# Designing a nanobody against a YolD-like protein

The target is a YolD-like family protein from Marinococcus, possibly a single domain of it.

Target sequence: MNEEQKTIARIIAAEWEKETEDWKQKERLLRKAWAEKHELRLYWKNEENTVVTIGTCTYIDHIKRLIHWKDEQGSYYNVSFEQILSVEKGRGDS

Starting nanobody, numbered sequentially rather than by an antibody scheme: EVQLQESGGGLVQAGGSLRLSCAASGSSLIILIAGWYRQAPGKQREVVAVIFFNGRTLYVDSVKGRFTISRDNAKNTVYLQMNSLKPEDTAVYYCNVFADSPGFVSEWGKGTLVTVSS

All structures and binding outcomes here are computed predictions, not measurements.

## 1. Binder positions 28, 100 and 104

The predicted outcome of Ser28→Asp, Asp100→Glu and Phe104→Ile for engagement of the target is a loss against the starting design.

Originally, Ser28 in CDR1 hydrogen-bonds to the backbone of target Ile63 and rests against target Arg65. In CDR3, Asp100 forms a salt bridge with that arginine, while Phe104 lies on target Trp16, Thr20 and Trp23. The candidate has no reliable pose, and the edits cannot be judged separately. The starting sequence remains the working design.

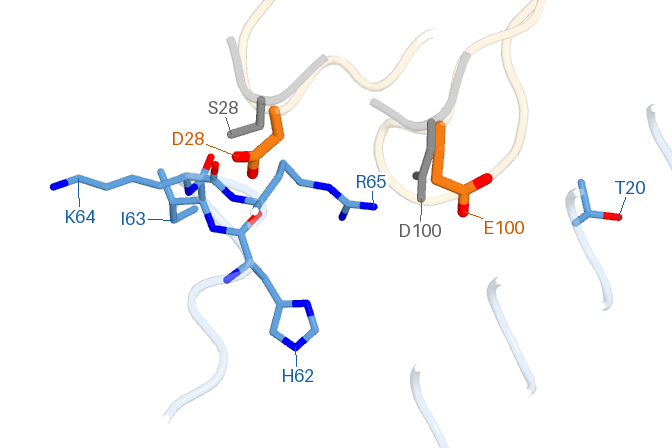
Ser28→Asp and Asp100→Glu overlaid on the earlier pose near target Ile63 and Arg65, with old side chains gray, new ones orange and target residues blue. The close-ups each come from a single predicted structure, whose polar contacts are dashed; the description keeps to bonds found in a majority of the models.

## 2. Binder position 28

This candidate carries Ser28→Asp alone, and the predicted verdict is destabilizing for binding.

An acid beside target Arg65 looks attractive, but again no dependable pose emerges. Serine can donate a hydrogen bond to a backbone carbonyl and ionized aspartate cannot, so the edit may forfeit the link to target Ile63. Ser28 stays.

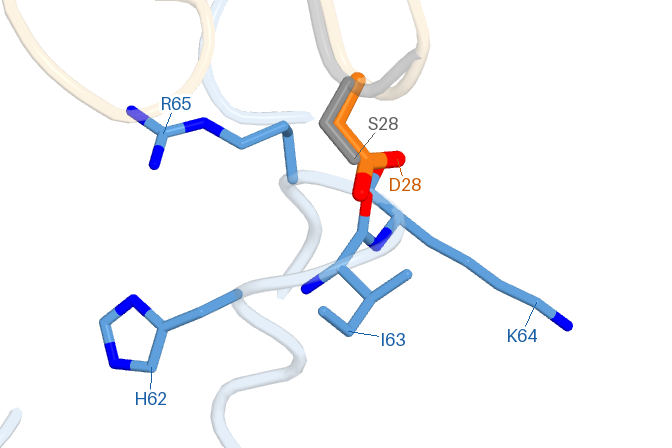
Ser28→Asp overlaid on the earlier pose beside target His62, Ile63, Lys64 and Arg65.

## 3. Binder position 52

There is reason to expect that Phe52→Asn makes binding to the target much weaker.

Phe52, in CDR2, lies against target Glu15, and with asparagine the binder cannot be placed with confidence. Glutamate has a hydrocarbon stem as well as a charged tip, and a broad ring probably covers that stem better than a small amide does. The edit is dropped.

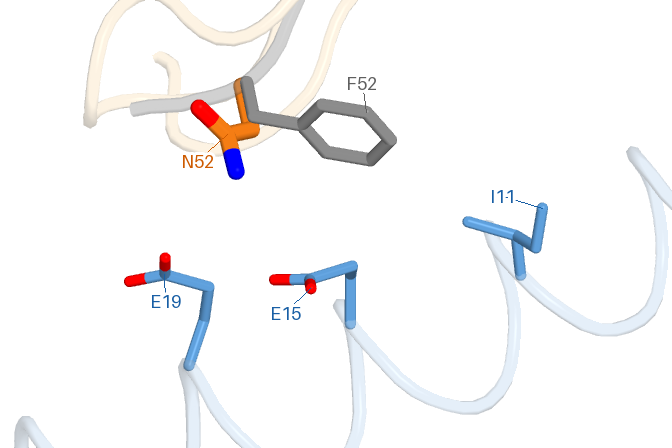
Phe52→Asn overlaid on the earlier pose near target Ile11, Glu15 and Glu19.

## 4. Binder positions 32 and 100

Together, Leu32→Phe and Asp100→Leu leave the binder's modelled hold on the target tighter.

In CDR1, Phe32 meets the same target residues as the leucine it replaces: Trp16, Glu19 and Trp23. Leu100 gives up the salt bridge and instead nestles against target Trp23 and Arg65, while binder Ile33 gains contact with target Ile12. Added nonpolar packing may outweigh an ion pair that competes with water, although neither edit can be credited alone. Both enter the working design.

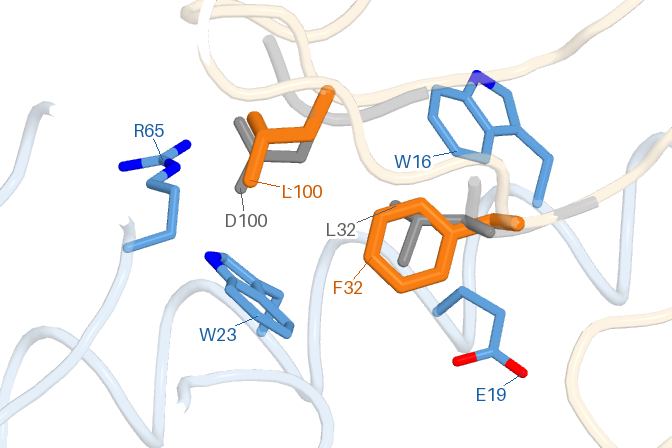
Leu32→Phe and Asp100→Leu among target Trp16, Glu19, Trp23 and Arg65.

## 5. Binder position 99

With Ala99→Tyr, the binder likely ranks below the working design in predicted binding.

This CDR3 position only grazes target Trp16, whether it holds alanine or tyrosine. Binder Leu100 gains a backbone hydrogen bond to target Arg65, but CDR1 suffers: Ser28 loses its bond to target Ile63, and Ile30 and Phe32 come away from target Trp23. The extra bulk seems to disturb the loops without adding useful contact of its own. Ala99 is kept.

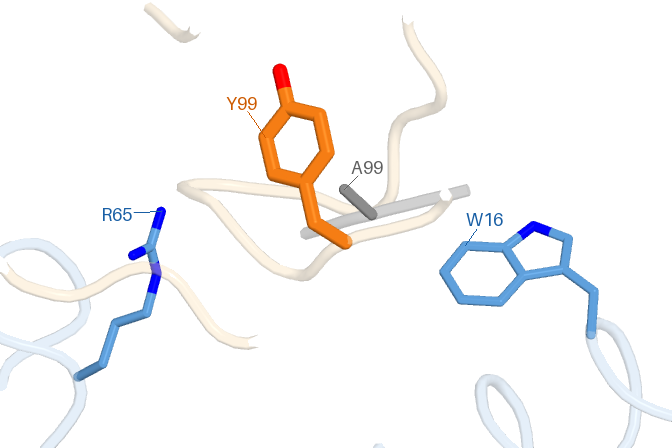
Ala99→Tyr with target Trp16 and Arg65.

## 6. Binder positions 58 and 100

The computed outcome of Leu58→Lys and Leu100→Glu for target engagement is a large loss.

Leu58, in CDR2, sits against target Ile11, and Leu100 against target Trp23 and Arg65. The candidate yields no credible pose. Both edits put a charge where a nonpolar side chain makes contact, which plausibly costs packing and the energy of shedding water. Neither is retained.

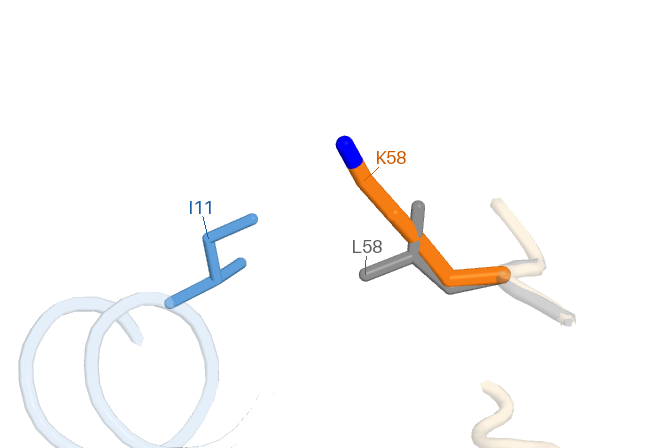
Leu58→Lys overlaid on the earlier pose next to target Ile11.

## 7. Binder positions 30, 98 and 104

The edits here are Ile30→Trp, Phe98→Arg and Phe104→Tyr, and the computed verdict is stabilizing for binding.

Trp30 presents a larger surface to the same target residues, Trp23, Phe81 and Glu82. In CDR3, Arg98 keeps the phenylalanine's contacts with target Ile12 and Trp16, a reasonable role for a long side chain whose flat, charged tip suits aromatic neighbors. Tyr104 stays on target Trp16, Thr20 and Lys24 but leaves Trp23.

Nearby, binder Phe32 moves from target Trp23 to Thr20. Binder Ser28 trades its earlier contacts for backbone and side-chain hydrogen bonds to target Arg65. The gain belongs to the edits as a group, and all are carried forward.

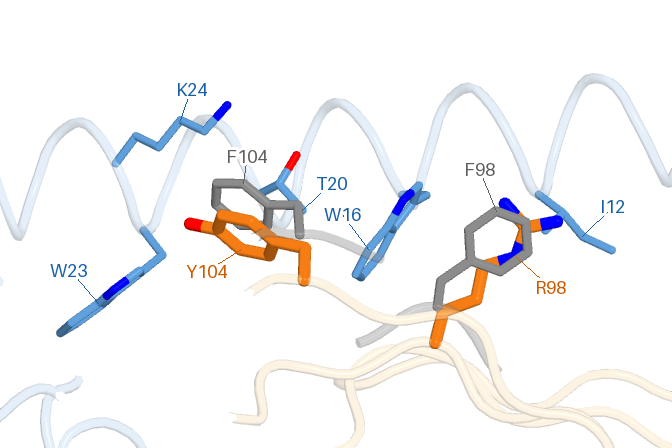
Phe104→Tyr and Phe98→Arg with target Ile12, Trp16, Thr20, Trp23 and Lys24.

## 8. Binder positions 29, 32 and 102

We can expect Leu29→Val, Phe32→Arg and Pro102→Leu together to make binding weaker.

Each new residue gains something. Val29 in CDR1 makes a backbone hydrogen bond to target Arg65, Arg32 forms a salt bridge with target Glu19, and Leu102 in CDR3 settles against target His62, which proline only brushes.

However, Arg32 loses target Thr20, and binder Ser28 loses its backbone bond to target Arg65. Binder Leu100 leaves target Arg65 and Phe81 for Trp16. These losses may outweigh the new contacts, and the working design stands.

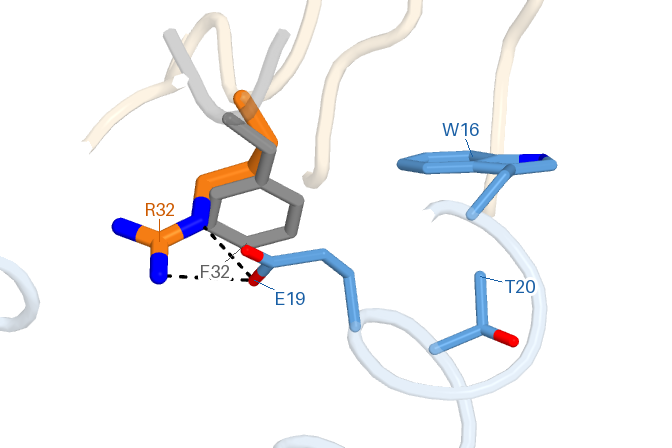
Phe32→Arg beside target Trp16, Glu19 and Thr20.

## 9. Binder positions 28, 32 and 100

Ser28→Ala, Phe32→Asp and Leu100→Tyr leave the predicted hold on the target far looser.

No trustworthy pose is found, so the explanation is inference. Ala28 lacks the hydroxyl that bonds to target Arg65. Asp32 replaces a ring on target Trp16 with a negative charge near target Glu19, and Tyr100 may crowd the space by target Trp23, Arg65 and Phe81. All are discarded.

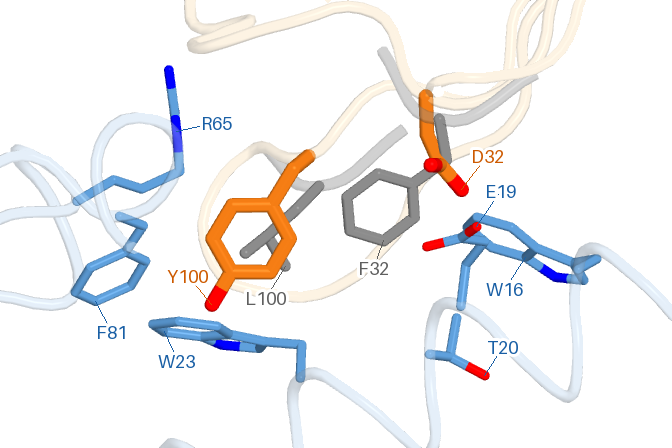
Leu100→Tyr and Phe32→Asp overlaid on the earlier pose among target Trp16, Glu19, Trp23, Arg65 and Phe81.

## 10. Binder position 58

With Leu58→Trp, the binder is predicted to rank above the working design.

Where leucine touches target Ile11, tryptophan reaches Glu4 and Ile8, earlier in the same helical stretch. Binder Val60 loses target Glu4, but other packing grows: binder Val47 meets target Gln5, binder Val50 meets target Ile8, and binder Phe52 meets target Ile12. The large ring appears to seat this face of the nanobody more snugly along the helix. This gain traces to a single edit, and Trp58 joins the working design.

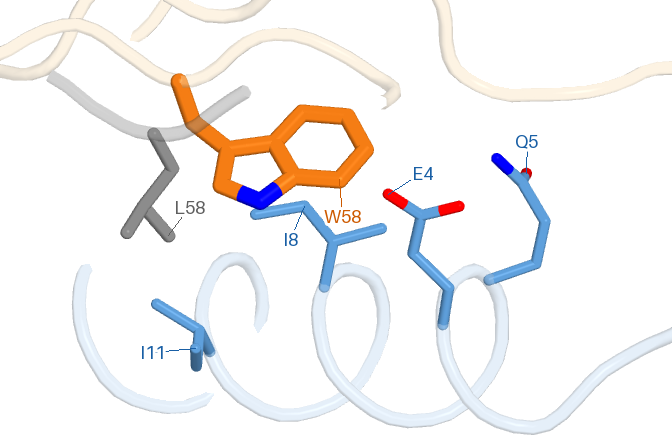
Leu58→Trp alongside target Glu4, Gln5, Ile8 and Ile11.

## 11. Binder position 32

The modelled outcome of Phe32→Ile for engagement of the target is a loss.

Isoleucine keeps target Trp16 and Glu19 but does not reach Thr20. Binder Arg98 loses target Ile12, and binder Leu100 again abandons target Arg65 and Phe81 for Trp16, as it does in the candidate with Arg32. The phenyl ring may therefore help hold CDR3 in position, something nonpolar character alone does not achieve. Phe32 remains.

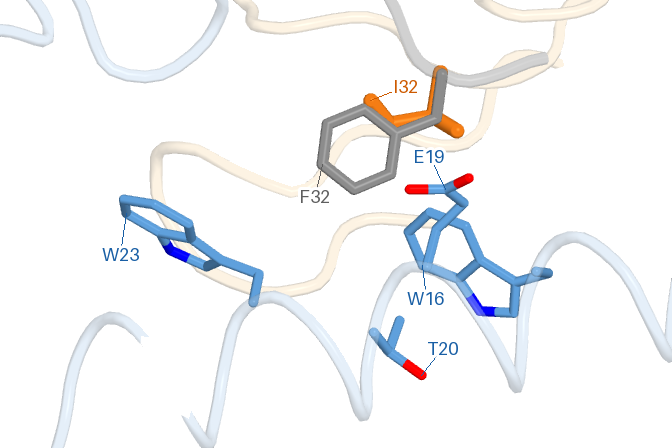
Phe32→Ile near target Trp16, Glu19, Thr20 and Trp23.

## 12. Binder positions 32, 50 and 100

This candidate combines Phe32→Tyr, Val50→Ala and Leu100→Phe, and the predicted verdict is strongly destabilizing for binding.

The edits look conservative, yet no convincing pose results. Ala50 shrinks a CDR2 side chain that rests on target Ile8 and Ile12. Tyr32 adds a hydroxyl near target Trp16, Glu19 and Thr20, and Phe100 adds bulk by target Arg65 and Phe81. A cavity or crowding could be responsible, but the cause is unresolved. None is kept.

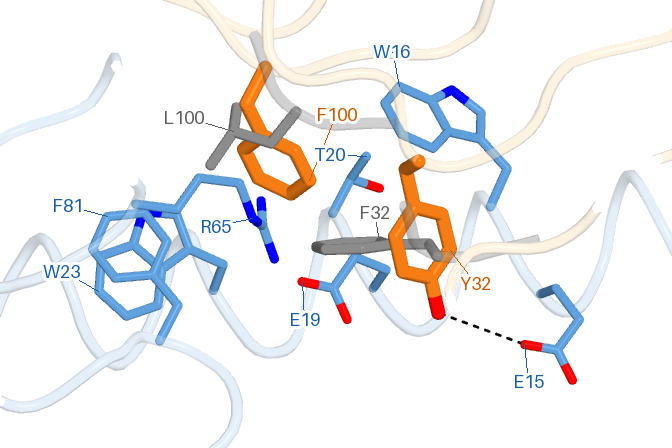
Phe32→Tyr and Leu100→Phe with target Trp16, Glu19, Thr20, Arg65 and Phe81.

## 13. Binder positions 52, 100 and 101

There are grounds to expect that Phe52→Asn, Leu100→Val and Ser101→Asp make binding much weaker.

Asn52 hydrogen-bonds to target Glu15 but gives up the ring's packing on Ile11, Ile12 and Glu15. In CDR3, the shorter Val100 loses target Phe81 and only skims Arg65, while Asp101 finds no lasting partner in place of serine's faint contact with that arginine.

Binder Trp58 and Val60 pick up contacts, but binder Val47 and Val50 lose some, and framework Gln44 loses its hydrogen bond to the backbone of target Met1. As in candidate 3, asparagine seems a poor substitute for the ring, though other edits may contribute here. The working design is unchanged.

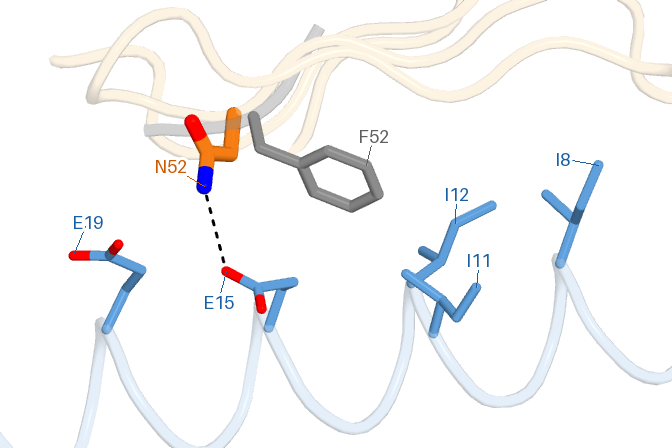
Phe52→Asn near target Ile8, Ile11, Ile12, Glu15 and Glu19.

## 14. Binder position 98

Arg98→Leu leaves the computed hold on the target much looser.

Leucine might seem a natural partner for target Ile12 and Trp16, but the pose becomes unreliable. Phenylalanine and arginine both make those contacts, and both offer more reach and a flat group that can lie against tryptophan. Shape may matter more here than hydrophobicity. Arg98 stays.

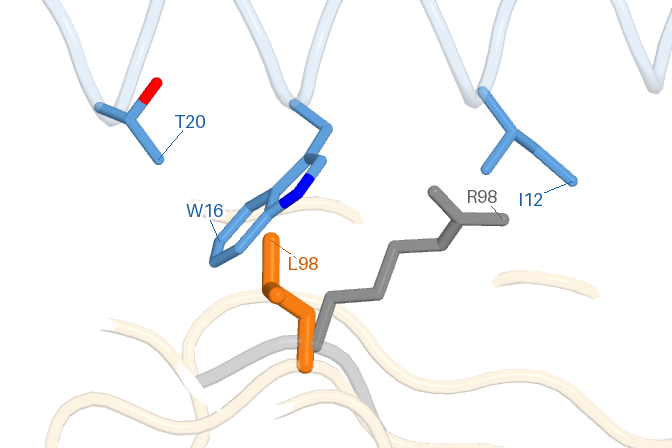
Arg98→Leu overlaid on the earlier pose by target Ile12, Trp16 and Thr20.

## 15. Binder positions 53, 59 and 102

With Phe53→Arg, Tyr59→Phe and Pro102→Leu, the binder likely ranks above the working design in modelled binding.

In CDR2, Arg53 keeps the packing against target Glu19 and adds a salt bridge to it, while position 59 scarcely meets target Glu4 before or after. Leu102 rests on target Ile63, where proline offers only a glancing contact with Arg65. Binder Phe52 loses target Ile12.

Candidate 8 also has Leu102 and a bridge to target Glu19, but it sacrifices Phe32. Reaching the glutamate from position 53 preserves that ring, which may explain the difference, though no edit is isolated. All are adopted.

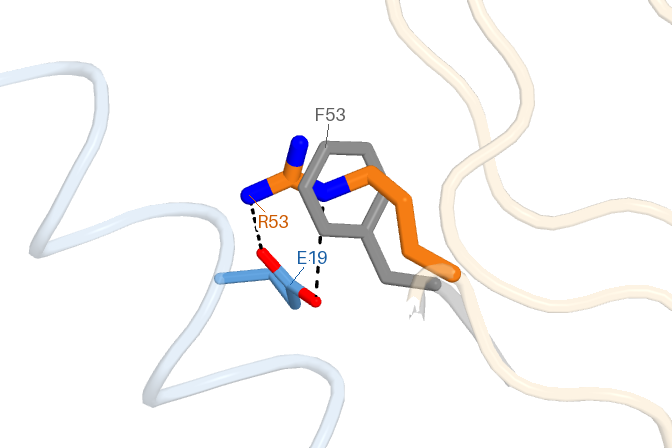
Phe53→Arg beside target Glu19.

## 16. Binder positions 98, 100 and 101

The predicted outcome of Arg98→Val, Leu100→Asp and Ser101→Trp for target engagement is a large loss.

Val98 keeps target Ile12 but loses Trp16. Asp100 restores the salt bridge with target Arg65 at the expense of packing on Arg65 and Phe81. Trp101 lands on target Glu19 and Trp23, and the binder shifts. Despite new contacts from binder Val60 and Leu102, CDR1 pays: Trp30 leaves target Trp23 and Phe81, and Ser28 loses its side-chain bond to target Arg65. The new tryptophan may compete with Trp30 for space. The candidate is set aside.

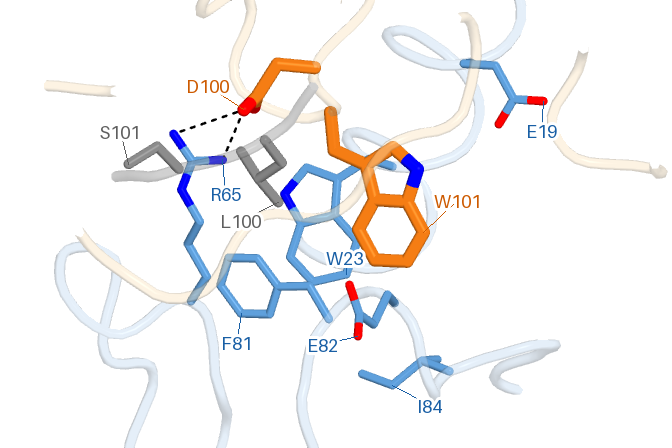
Ser101→Trp and Leu100→Asp, with the old binder overlaid on the new pose, near target Glu19, Trp23, Arg65 and Phe81.

## The final design and what the target wants

The best design overall is candidate 15, which has a confidently modelled interface and is predicted to bind far better than the start. It carries Ile30→Trp, Leu32→Phe, Phe53→Arg, Leu58→Trp, Tyr59→Phe, Phe98→Arg, Asp100→Leu, Pro102→Leu and Phe104→Tyr.

Final sequence: EVQLQESGGGLVQAGGSLRLSCAASGSSLWIFIAGWYRQAPGKQREVVAVIFRNGRTWFVDSVKGRFTISRDNAKNTVYLQMNSLKPEDTAVYYCNVRALSLGYVSEWGKGTLVTVSS

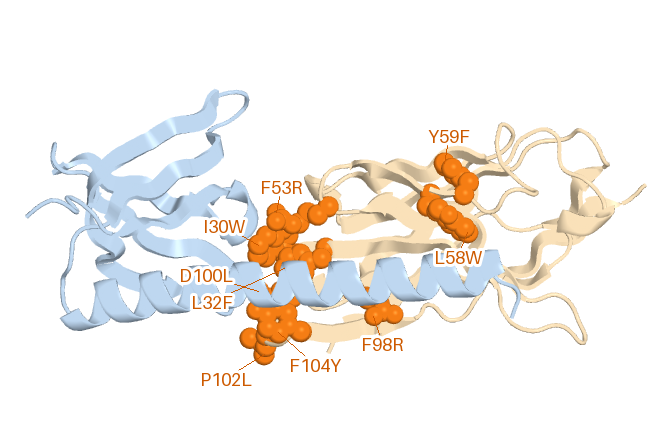
The whole final complex, with the target pale blue, the binder pale orange and the side chains that differ from the start as orange spheres.

The predictions favor broad packing along the target's helical surface from Glu4 to Lys24. Binder Val47, Val50, Phe52 and Trp58 cover target Ile8, Ile11 and Ile12, with rings preferred at 52 and 58. Target Trp16 is surrounded by binder Phe32, Ile33, Arg98 and Tyr104. Here the predictions favor phenylalanine at 32 and a long, flat-ended side chain at 98.

Around target Trp23, Ile63, Arg65 and Phe81, the favored combination is a large ring at binder position 30, leucines at 100 and 102, and a hydrogen-bonding serine at 28. Arginine at 53 supplies a charge partner for target Glu19 while keeping its packing.

The predictions argue against acids at binder positions 28 and 100, despite the nearby target Arg65, and against bulk at 99 or smaller side chains at 32, 52 and 98. Rings at 100 or 101 and lysine at 58 also fare poorly, though only in combination with other edits. Across these candidates, new polar bonds are favored only where the surrounding packing largely survives.